The site addressed here, on a thioredoxin-like fold domain-containing protein from the Terrabacteria group, posed a mixed chemical problem. A largely apolar loop of isoleucine, proline and cysteine offered few hydrogen-bonding groups beyond its backbone, while the adjoining helix presented positively charged lysine and arginine side chains. All structures and binding effects described below came from computation, and none was measured.

Target sequence: MSKIRVEAFVSIPPCSGGVAVKRLLKEIEAEYGDKVEIVYHTGPDDPAWEQYAITNAPGMVIGDLVKIVGLAPSKESLVGALREAGLE

Starting nanobody (VHH): QVQLQESGGGLVQAGGSLRLSCAASAALSRLLSVGWYRQAPGKERAAAAAADIDGFTLAADSVKGRFTISRDNAKNTVYLQMNSLKPEDTAVYYCAAYDRAYPDILYWGQGTQVTVSS

Co-folded model of the target and the binder:
């Protein structure tokens, strides 16, 4: 079974929102590690920012389905997005 | 407001190593994160690497595995260890940081020149 892919967008260096996203994703990785693949995108030269239309950090794209821009979501909201993308 | 000063730039042969320093005017525990950007001649400034207050590190693909960030809290200094240097790593390197006290403000250093000759 393929993992649910989470694209995370954080600045270099990460702002407070970027640190919050990272902390949240570490919690998710600890709980769902074999079911989730997290990829971090940094800096303005990474083409993924334009590809996913992420206008500012922090950002996340969950399972190519849910996009969150400009803030770290609650853990409950992120788990909800993961379940929409197929997390059991 | 935090001030950042880079040092350690210079001329180095391809394949060599160099360590840059970024001295902060405040304790490193005040910094949410510290990172390095670089600007090659005629190019846009590009992200190189960063570490956050929790020790999580991020790096651009072009430097991944070659550049490492470390800290010395007693000296309020962050280091960028650059190994396996290539001529394309030639750039002015800038330290940048977020201060926990003013989290919407990114503070920049003045830059240090790194030149890698073949």
């Amino acid at each position: 079974m393929s993992k649910i892919r989470v694209e995370a967008f954080v600045s270099i260096p990460p702002c407070s929102g970027g640190v919050a996203v990272k902390r949240l994703l570490k919690e998710i990785e600890a709980e769902y590690g074999d079911k989730v693949e997290i990829v971090y995108h940094t800096g303005p030269d990474d083409p993924a920012w334009e590809q996913y239309a992420i206008t500012n950090a922090p950002g996340m794209v969950i399972g190519d389905l849910v996009k969150i821009v400009g803030l770290a979501p609650s853990k409950e909201s992120l788990v909800g997005a993961l379940r929409e993308a197929g997390l059991e | 407001q935090v001030q950042l000063q880079e040092s350690g730039g210079g001329l180095v042969q391809a394949g060599g190593s160099l360590r840059l320093s970024c001295a902060a005017s405040a304790a490193l525990s005040r910094l949410l994160s510290v990172g390095w950007y670089r600007q090659a001649p005629g190019k846009e400034r590009a992200a190189a690497a960063a570490a956050d207050i929790d020790g999580f590190t991020l790096a651009a693909d072009s430097v991944k595995g070659r550049f490492t960030i470390s800290r010395d809290n007693a000296k309020n200094t962050v280091y960028l260890q650059m190994n396996s240097l290539k001529p394309e790593d030639t750039a002015v390197y800038y330290c940048a940081a977020y201060d926990r006290a003013y989290p919407d403000i990114l503070y920049w250093g003045q830059g240090t020149q790194v030149t890698v000759s073949s």

Residues were numbered sequentially along each chain, without an antibody scheme. In the starting model, binder residues L32, S33, Y37, A47, A50, L58, Y98 and L106 surrounded the target loop from I12 to C15, while D52, D54 and F56 of CDR2 faced the helix around target K22. Each mutant of the binder was compared with the parent sequence, meaning the best design at that point.

S33W/A96G lowered predicted affinity sharply. In the parent sequence, S33 of CDR1 lay against target P13 and P14 and hydrogen-bonded to the P14 backbone, while A96 of CDR3 only grazed P13. The mutant could not be placed reliably on the target. Tryptophan was probably too large to reproduce the close approach of serine, although its effect was not separated from that of A96G.

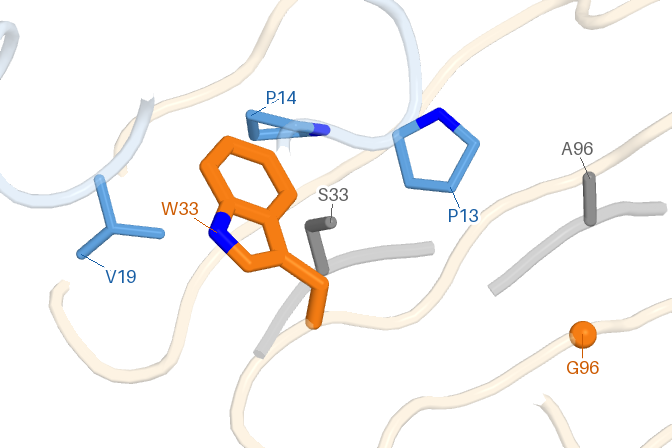
S33W/A96G beside target P13, P14 and V19, with old side chains in gray, new ones in orange and target residues in blue. Each close-up shows one of several predicted models, with close polar atoms joined by dashes; some don't hold up in repeat predictions, and the text doesn't count them.

G35H/L106S was a much poorer predicted binder, with no dependable binding geometry. G35 of CDR1 had made marginal contact with target I12 and P13, and L106 of CDR3 had rested on P13. Histidine may have crowded the loop where glycine left room, and serine would have offered less apolar surface to the proline ring.

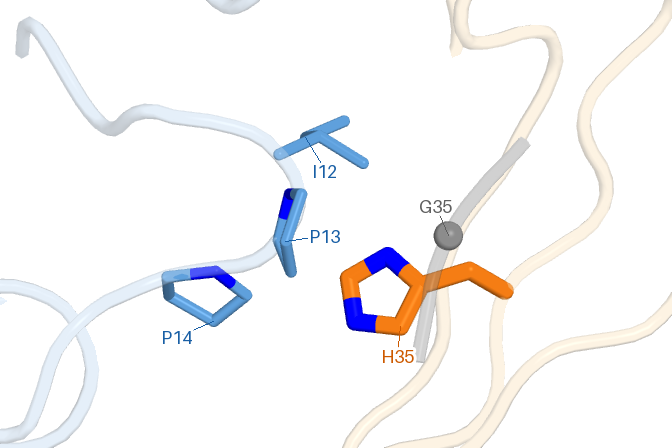
G35H with target I12, P13 and P14.

With D54N, computed binding went down steeply. Binder D54 had lain against target K22 and formed salt bridges with K22 and R23, whereas the mutant gave no well-defined complex. Asparagine has nearly the size and shape of aspartate but no charge, so the result pointed to a need for negative charge opposite this basic patch.

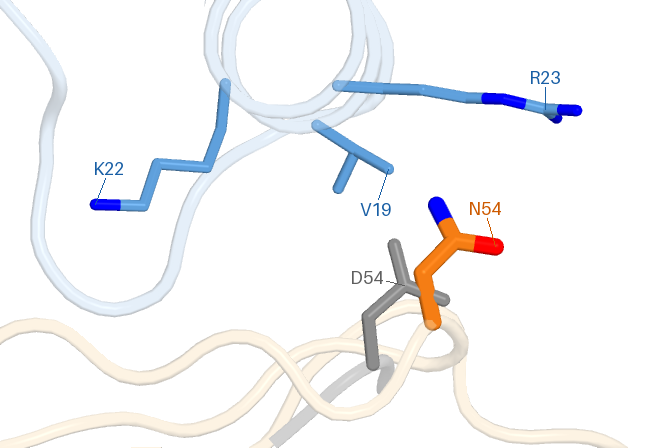
D54N with target V19, K22 and R23.

D52E was predicted to be very harmful. The binder's D52 had formed a salt bridge with target K22, and after the replacement the nanobody's position was uncertain. Glutamate kept the charge and added a methylene group, which suggested that charge alone was insufficient and that the carboxylate had to sit at the shorter reach of aspartate.

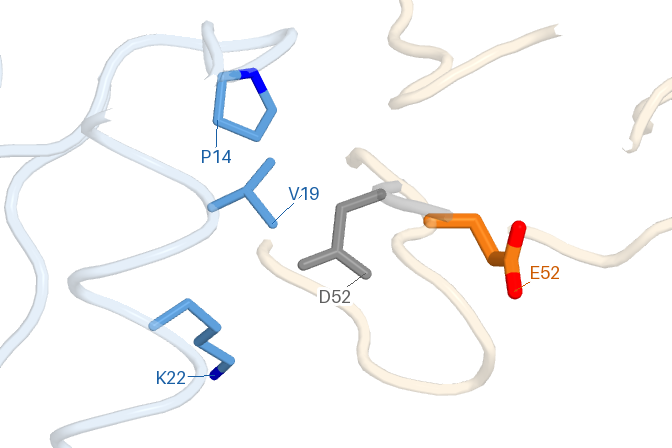
D52E with target P14, V19 and K22.

The modelled interface improved with F56W/A96L. In CDR2, F56 had contacted target K22, K26 and Y40; W56 kept K22 and Y40 and exchanged K26 for the apolar strand residue V10. In CDR3, L96 packed against target P13, which alanine had scarcely reached. Binder S33 lost its packing with P13, and binder Y37 and A50 lost theirs with target I12. The added hydrophobic surface apparently outweighed these losses, though neither replacement could be credited alone. Both were carried forward.

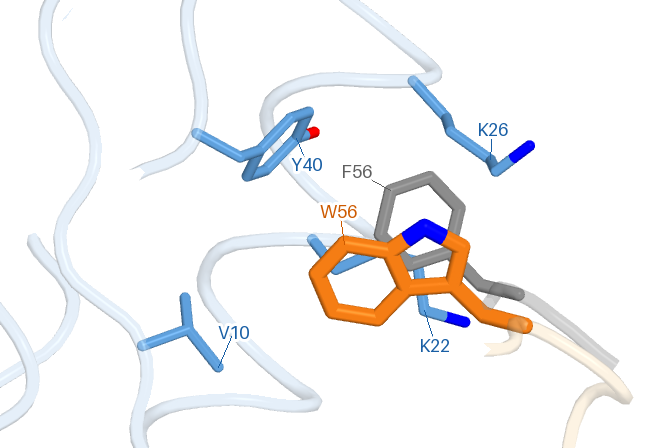
F56W with target V10, K22, K26 and Y40.

On this new parent sequence, S33Y caused a large fall in predicted affinity. Serine had retained its packing and backbone hydrogen bond with target P14, but the tyrosine mutant had no credible placement. Although tyrosine also carries a hydroxyl, it holds it at the far end of a ring, probably too far out for a position so close to the target backbone.

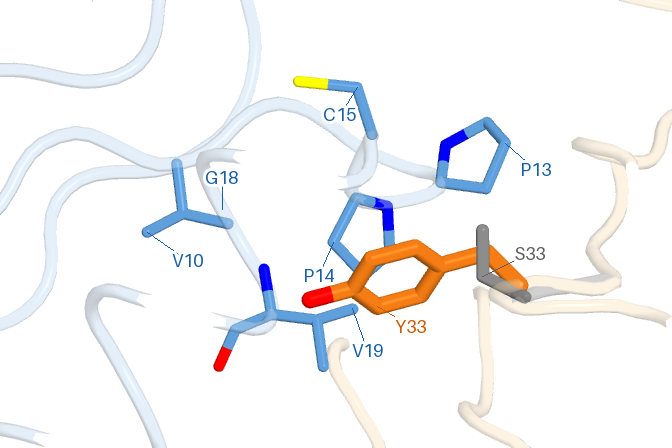
S33Y overlaid on the parent pose, with target V10, P13, P14, C15, G18 and V19.

G35F/L96W made the modelled interface deteriorate severely. Binder G35 and L96 had both faced target P13, the glycine at the edge of contact and the leucine packed against it. No reliable complex emerged for the mutant. Directing large aromatic rings at the same proline plausibly overfilled the space that received the loop.

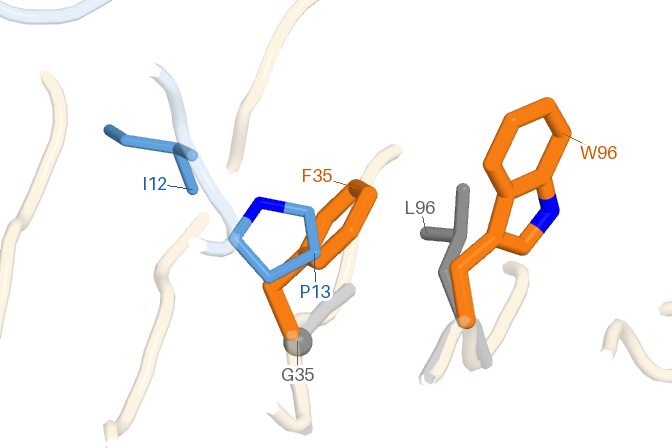
G35F/L96W overlaid on the parent pose, with target I12 and P13.

Computed binding went far down for S33F/D52I. The replacements removed the hydroxyl that had bonded to the target P14 backbone and the carboxylate that had paired with target K22, and the binding mode became indeterminate. D52 had also touched target V19, but any benefit of isoleucine beside that valine evidently failed to compensate.

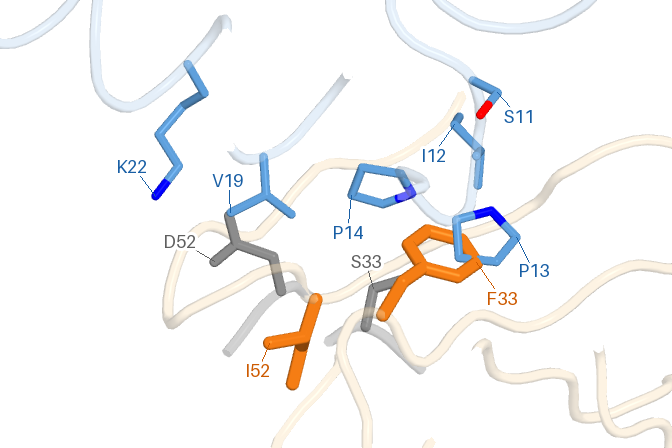
S33F/D52I overlaid on the parent pose, with target S11 to P14, V19 and K22.

D52E/I53L was a far poorer predicted binder and lacked a trustworthy pose. In the parent sequence, D52 met target V19 and K22, while its CDR2 neighbour I53 only brushed V19 and R23. Since D52E had already been damaging alone, the longer acid was a sufficient explanation, and little could be concluded about I53L.

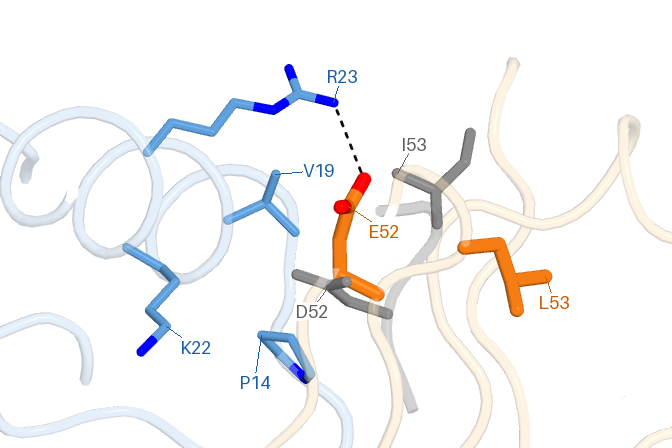
D52E/I53L with target P14, V19, K22 and R23.

Predicted affinity rose with A50G. The CDR2 alanine had packed against target P13, whereas glycine made only glancing contact with I12 and P13, so the contacts did not explain the gain. Removing the methyl group may have let the loop settle more comfortably or relaxed the binder backbone. G50 was retained in the parent sequence.

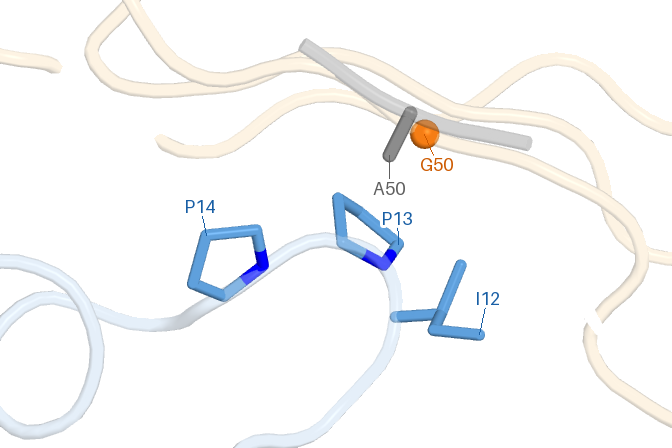
A50G with target I12, P13 and P14.

D52R/D104E was predicted to be strongly harmful. Binder D52 had been paired with target K22, while D104 of CDR3 had no persistent contact with the target. The mutant's orientation could not be established. Arginine was the likelier cause, because it put a long, positive side chain where a short acid had complemented the lysine.

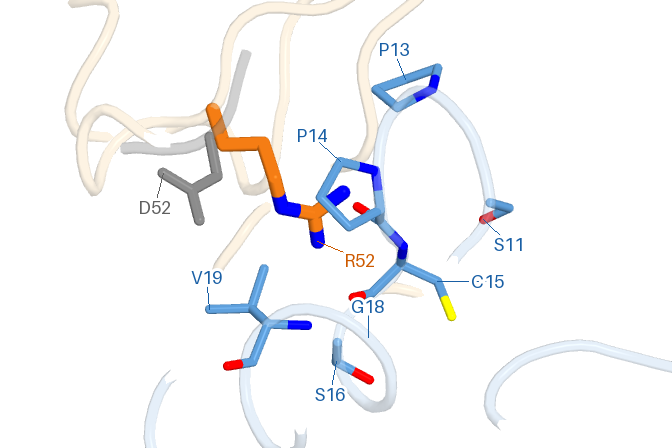
D52R overlaid on the parent pose, with target S11, P13 to S16, G18 and V19.

With D54I/Y98W, the modelled interface deteriorated greatly. I54 made no stable target contact in place of the salt bridges to K22 and R23, and the bridge from binder D52 to K22 disappeared as well. In CDR3, Y98 had covered target P13, P14 and C15, whereas W98 reached only P13 and C15. Binder L32 gained contact with C15, but this did not offset the losses. The missing charge pairs probably mattered most, although Y98W was not tested alone.

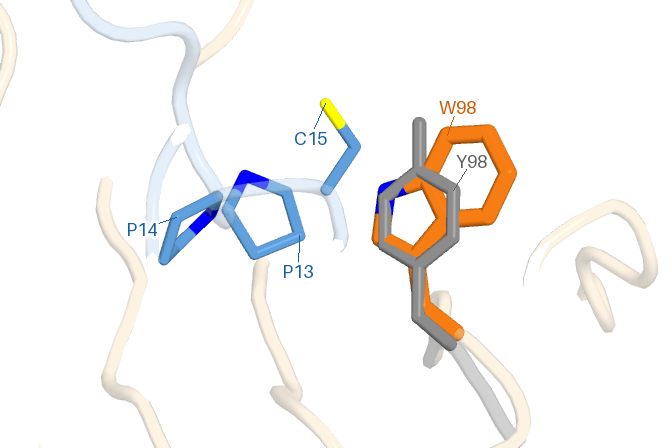
Y98W with target P13, P14 and C15.

A51I/L58V was a better predicted binder. Position 51 of CDR2 had no consistent target contact as either alanine or isoleucine, and V58 met the same target residues as leucine had: I12, P14 and T42. The gains appeared elsewhere, as binder L32 packed against target C15, binder D52 against target V19, and the backbone of binder A59 hydrogen-bonded to target T42. The shorter valine may have allowed a closer approach, or isoleucine may have braced CDR2 from within. Both replacements entered the parent sequence.

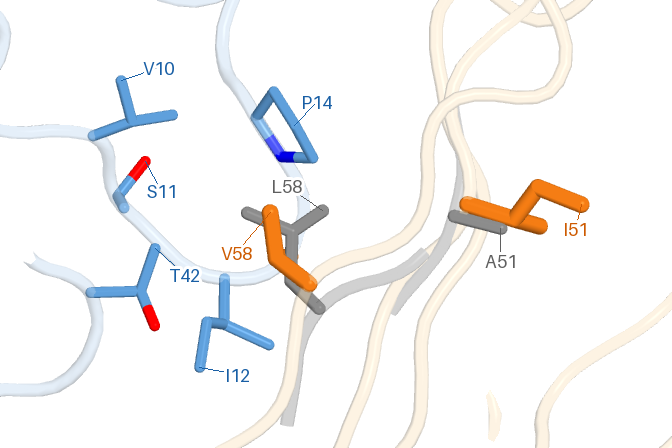
A51I/L58V with target V10, S11, I12, P14 and T42.

Predicted affinity fell heavily for L32K/D52W, and no convincing complex was obtained. L32 of CDR1 had lain across target C15, S16 and V19, and binder D52 had touched V19 while pairing with K22. Lysine brought a positive charge to an uncharged patch near the basic helix, and tryptophan replaced a compact acid with a bulky neutral ring. Either could have accounted for the outcome.

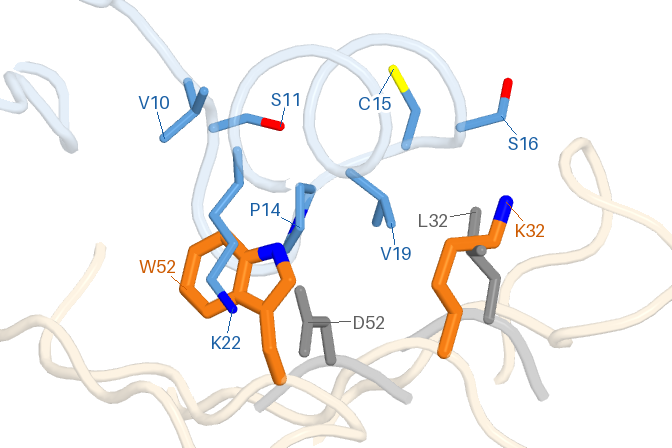
L32K/D52W with target V10, S11, P14, C15, S16, V19 and K22.

S33A/D54T sent computed binding down markedly. A33 still rested on target P14 but lacked the hydroxyl for the backbone hydrogen bond. T54 held no lasting contact where aspartate had bridged to target K22 and R23, and binder D52 again lost its salt bridge to K22. As neither new side chain was large, lost polar interactions were a more plausible cause than crowding.

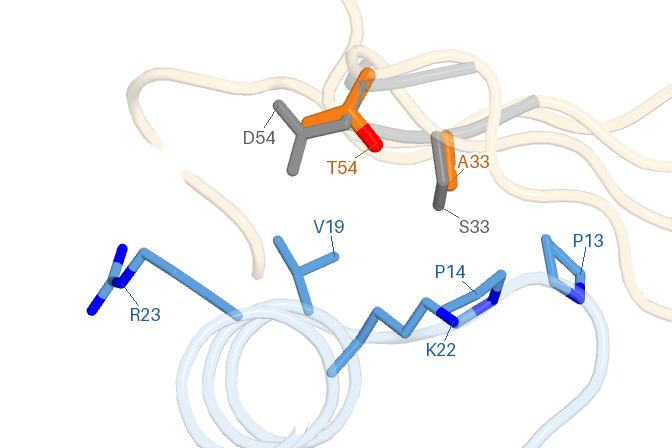
S33A/D54T with target P13, P14, V19, K22 and R23.

G35F on its own was predicted to be highly harmful. The binder's glycine had only skimmed target P13, yet phenylalanine left the nanobody without a settled binding mode. Together with the earlier mutants at this position, this suggested that G35 served by leaving room for the target loop, despite making so little contact itself.

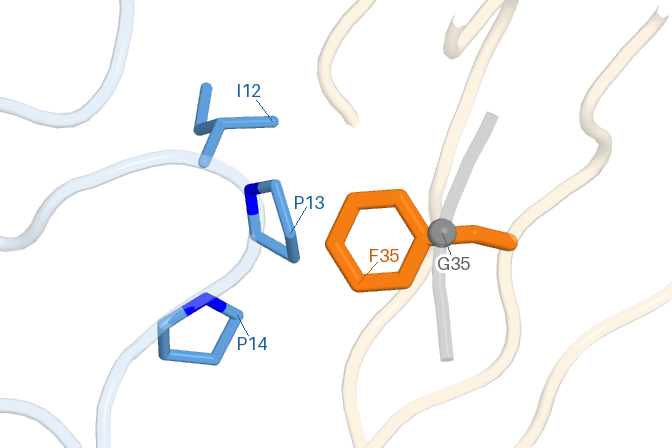
G35F with target I12, P13 and P14.

Y98A was a poorer predicted binder, though by a smaller margin than the preceding losses. The binder's tyrosine had spanned target P13, P14 and C15, and alanine maintained none of these contacts. Aromatic rings pack well against proline, so the decline was consistent with uncovering part of the apolar loop.

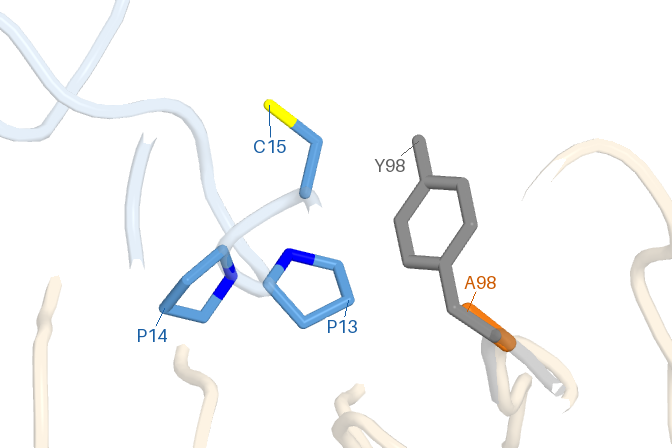
Y98A with target P13, P14 and C15.

For S33T/D54Y, predicted affinity fell sharply. Binder S33 had hydrogen-bonded to the target P14 backbone and D54 had paired with target K22 and R23, but the mutant's contacts could not be assigned with confidence. Threonine kept a hydroxyl while adding a methyl branch, and tyrosine removed the charge. Because every other neutral residue tried at position 54 had accompanied a large loss, the effect of S33T itself remained unresolved.

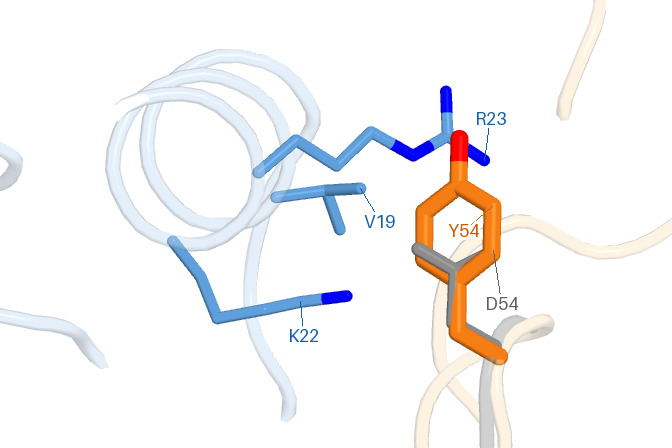
D54Y overlaid on the parent pose, with target V19, K22 and R23.

The best design overall carried A50G/A51I/F56W/L58V/A96L. It was a far better predicted binder than the starting nanobody, and its interface was modelled with confidence.

Final sequence: QVQLQESGGGLVQAGGSLRLSCAASAALSRLLSVGWYRQAPGKERAAAAGIDIDGWTVAADSVKGRFTISRDNAKNTVYLQMNSLKPEDTAVYYCLAYDRAYPDILYWGQGTQVTVSS

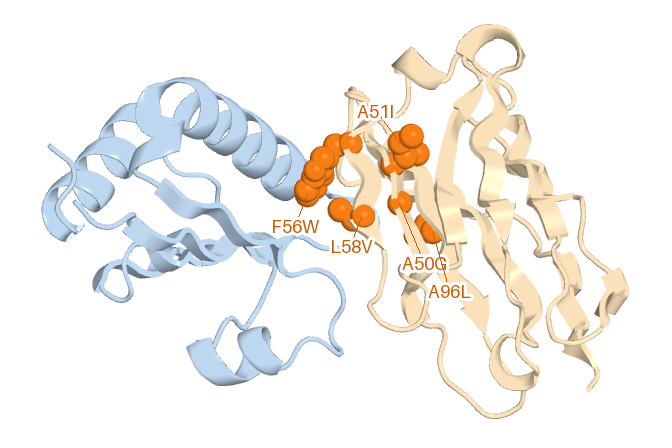
The whole final complex, with the target in pale blue, the binder in pale orange and the side chains that differ from the start as orange spheres.

Against the target's basic helix, the predictions favored short acidic side chains at binder positions 52 and 54, paired with target K22 and, for D54, also R23. Lengthening the former or neutralizing the latter was enough to cause a large computed loss. Beside the target loop they favored a small hydrogen-bond donor, S33, at the P14 backbone, with glycine at binder positions 35 and 50.

Around these positions the models favored apolar and aromatic cover: binder L96 and Y98 over the proline-containing loop, L32 on target C15, S16 and V19, A47 and V58 on target I12, and W56 among target V10, P14, K22 and Y40. The predicted benefits of W56 with L96, and of I51 with V58, were established only as pairs. The backbone bond from binder A59 to target T42 and the packing of binder P103 on target S16 completed the interface, while binder D61 lay near the like-charged target D45 and D46, a possible repulsion that was not tested. The changes to avoid, according to the predictions, were bulky residues at binder positions 33 and 35, replacement of the aspartate at 52 or 54, and removal of the aromatic ring at 98.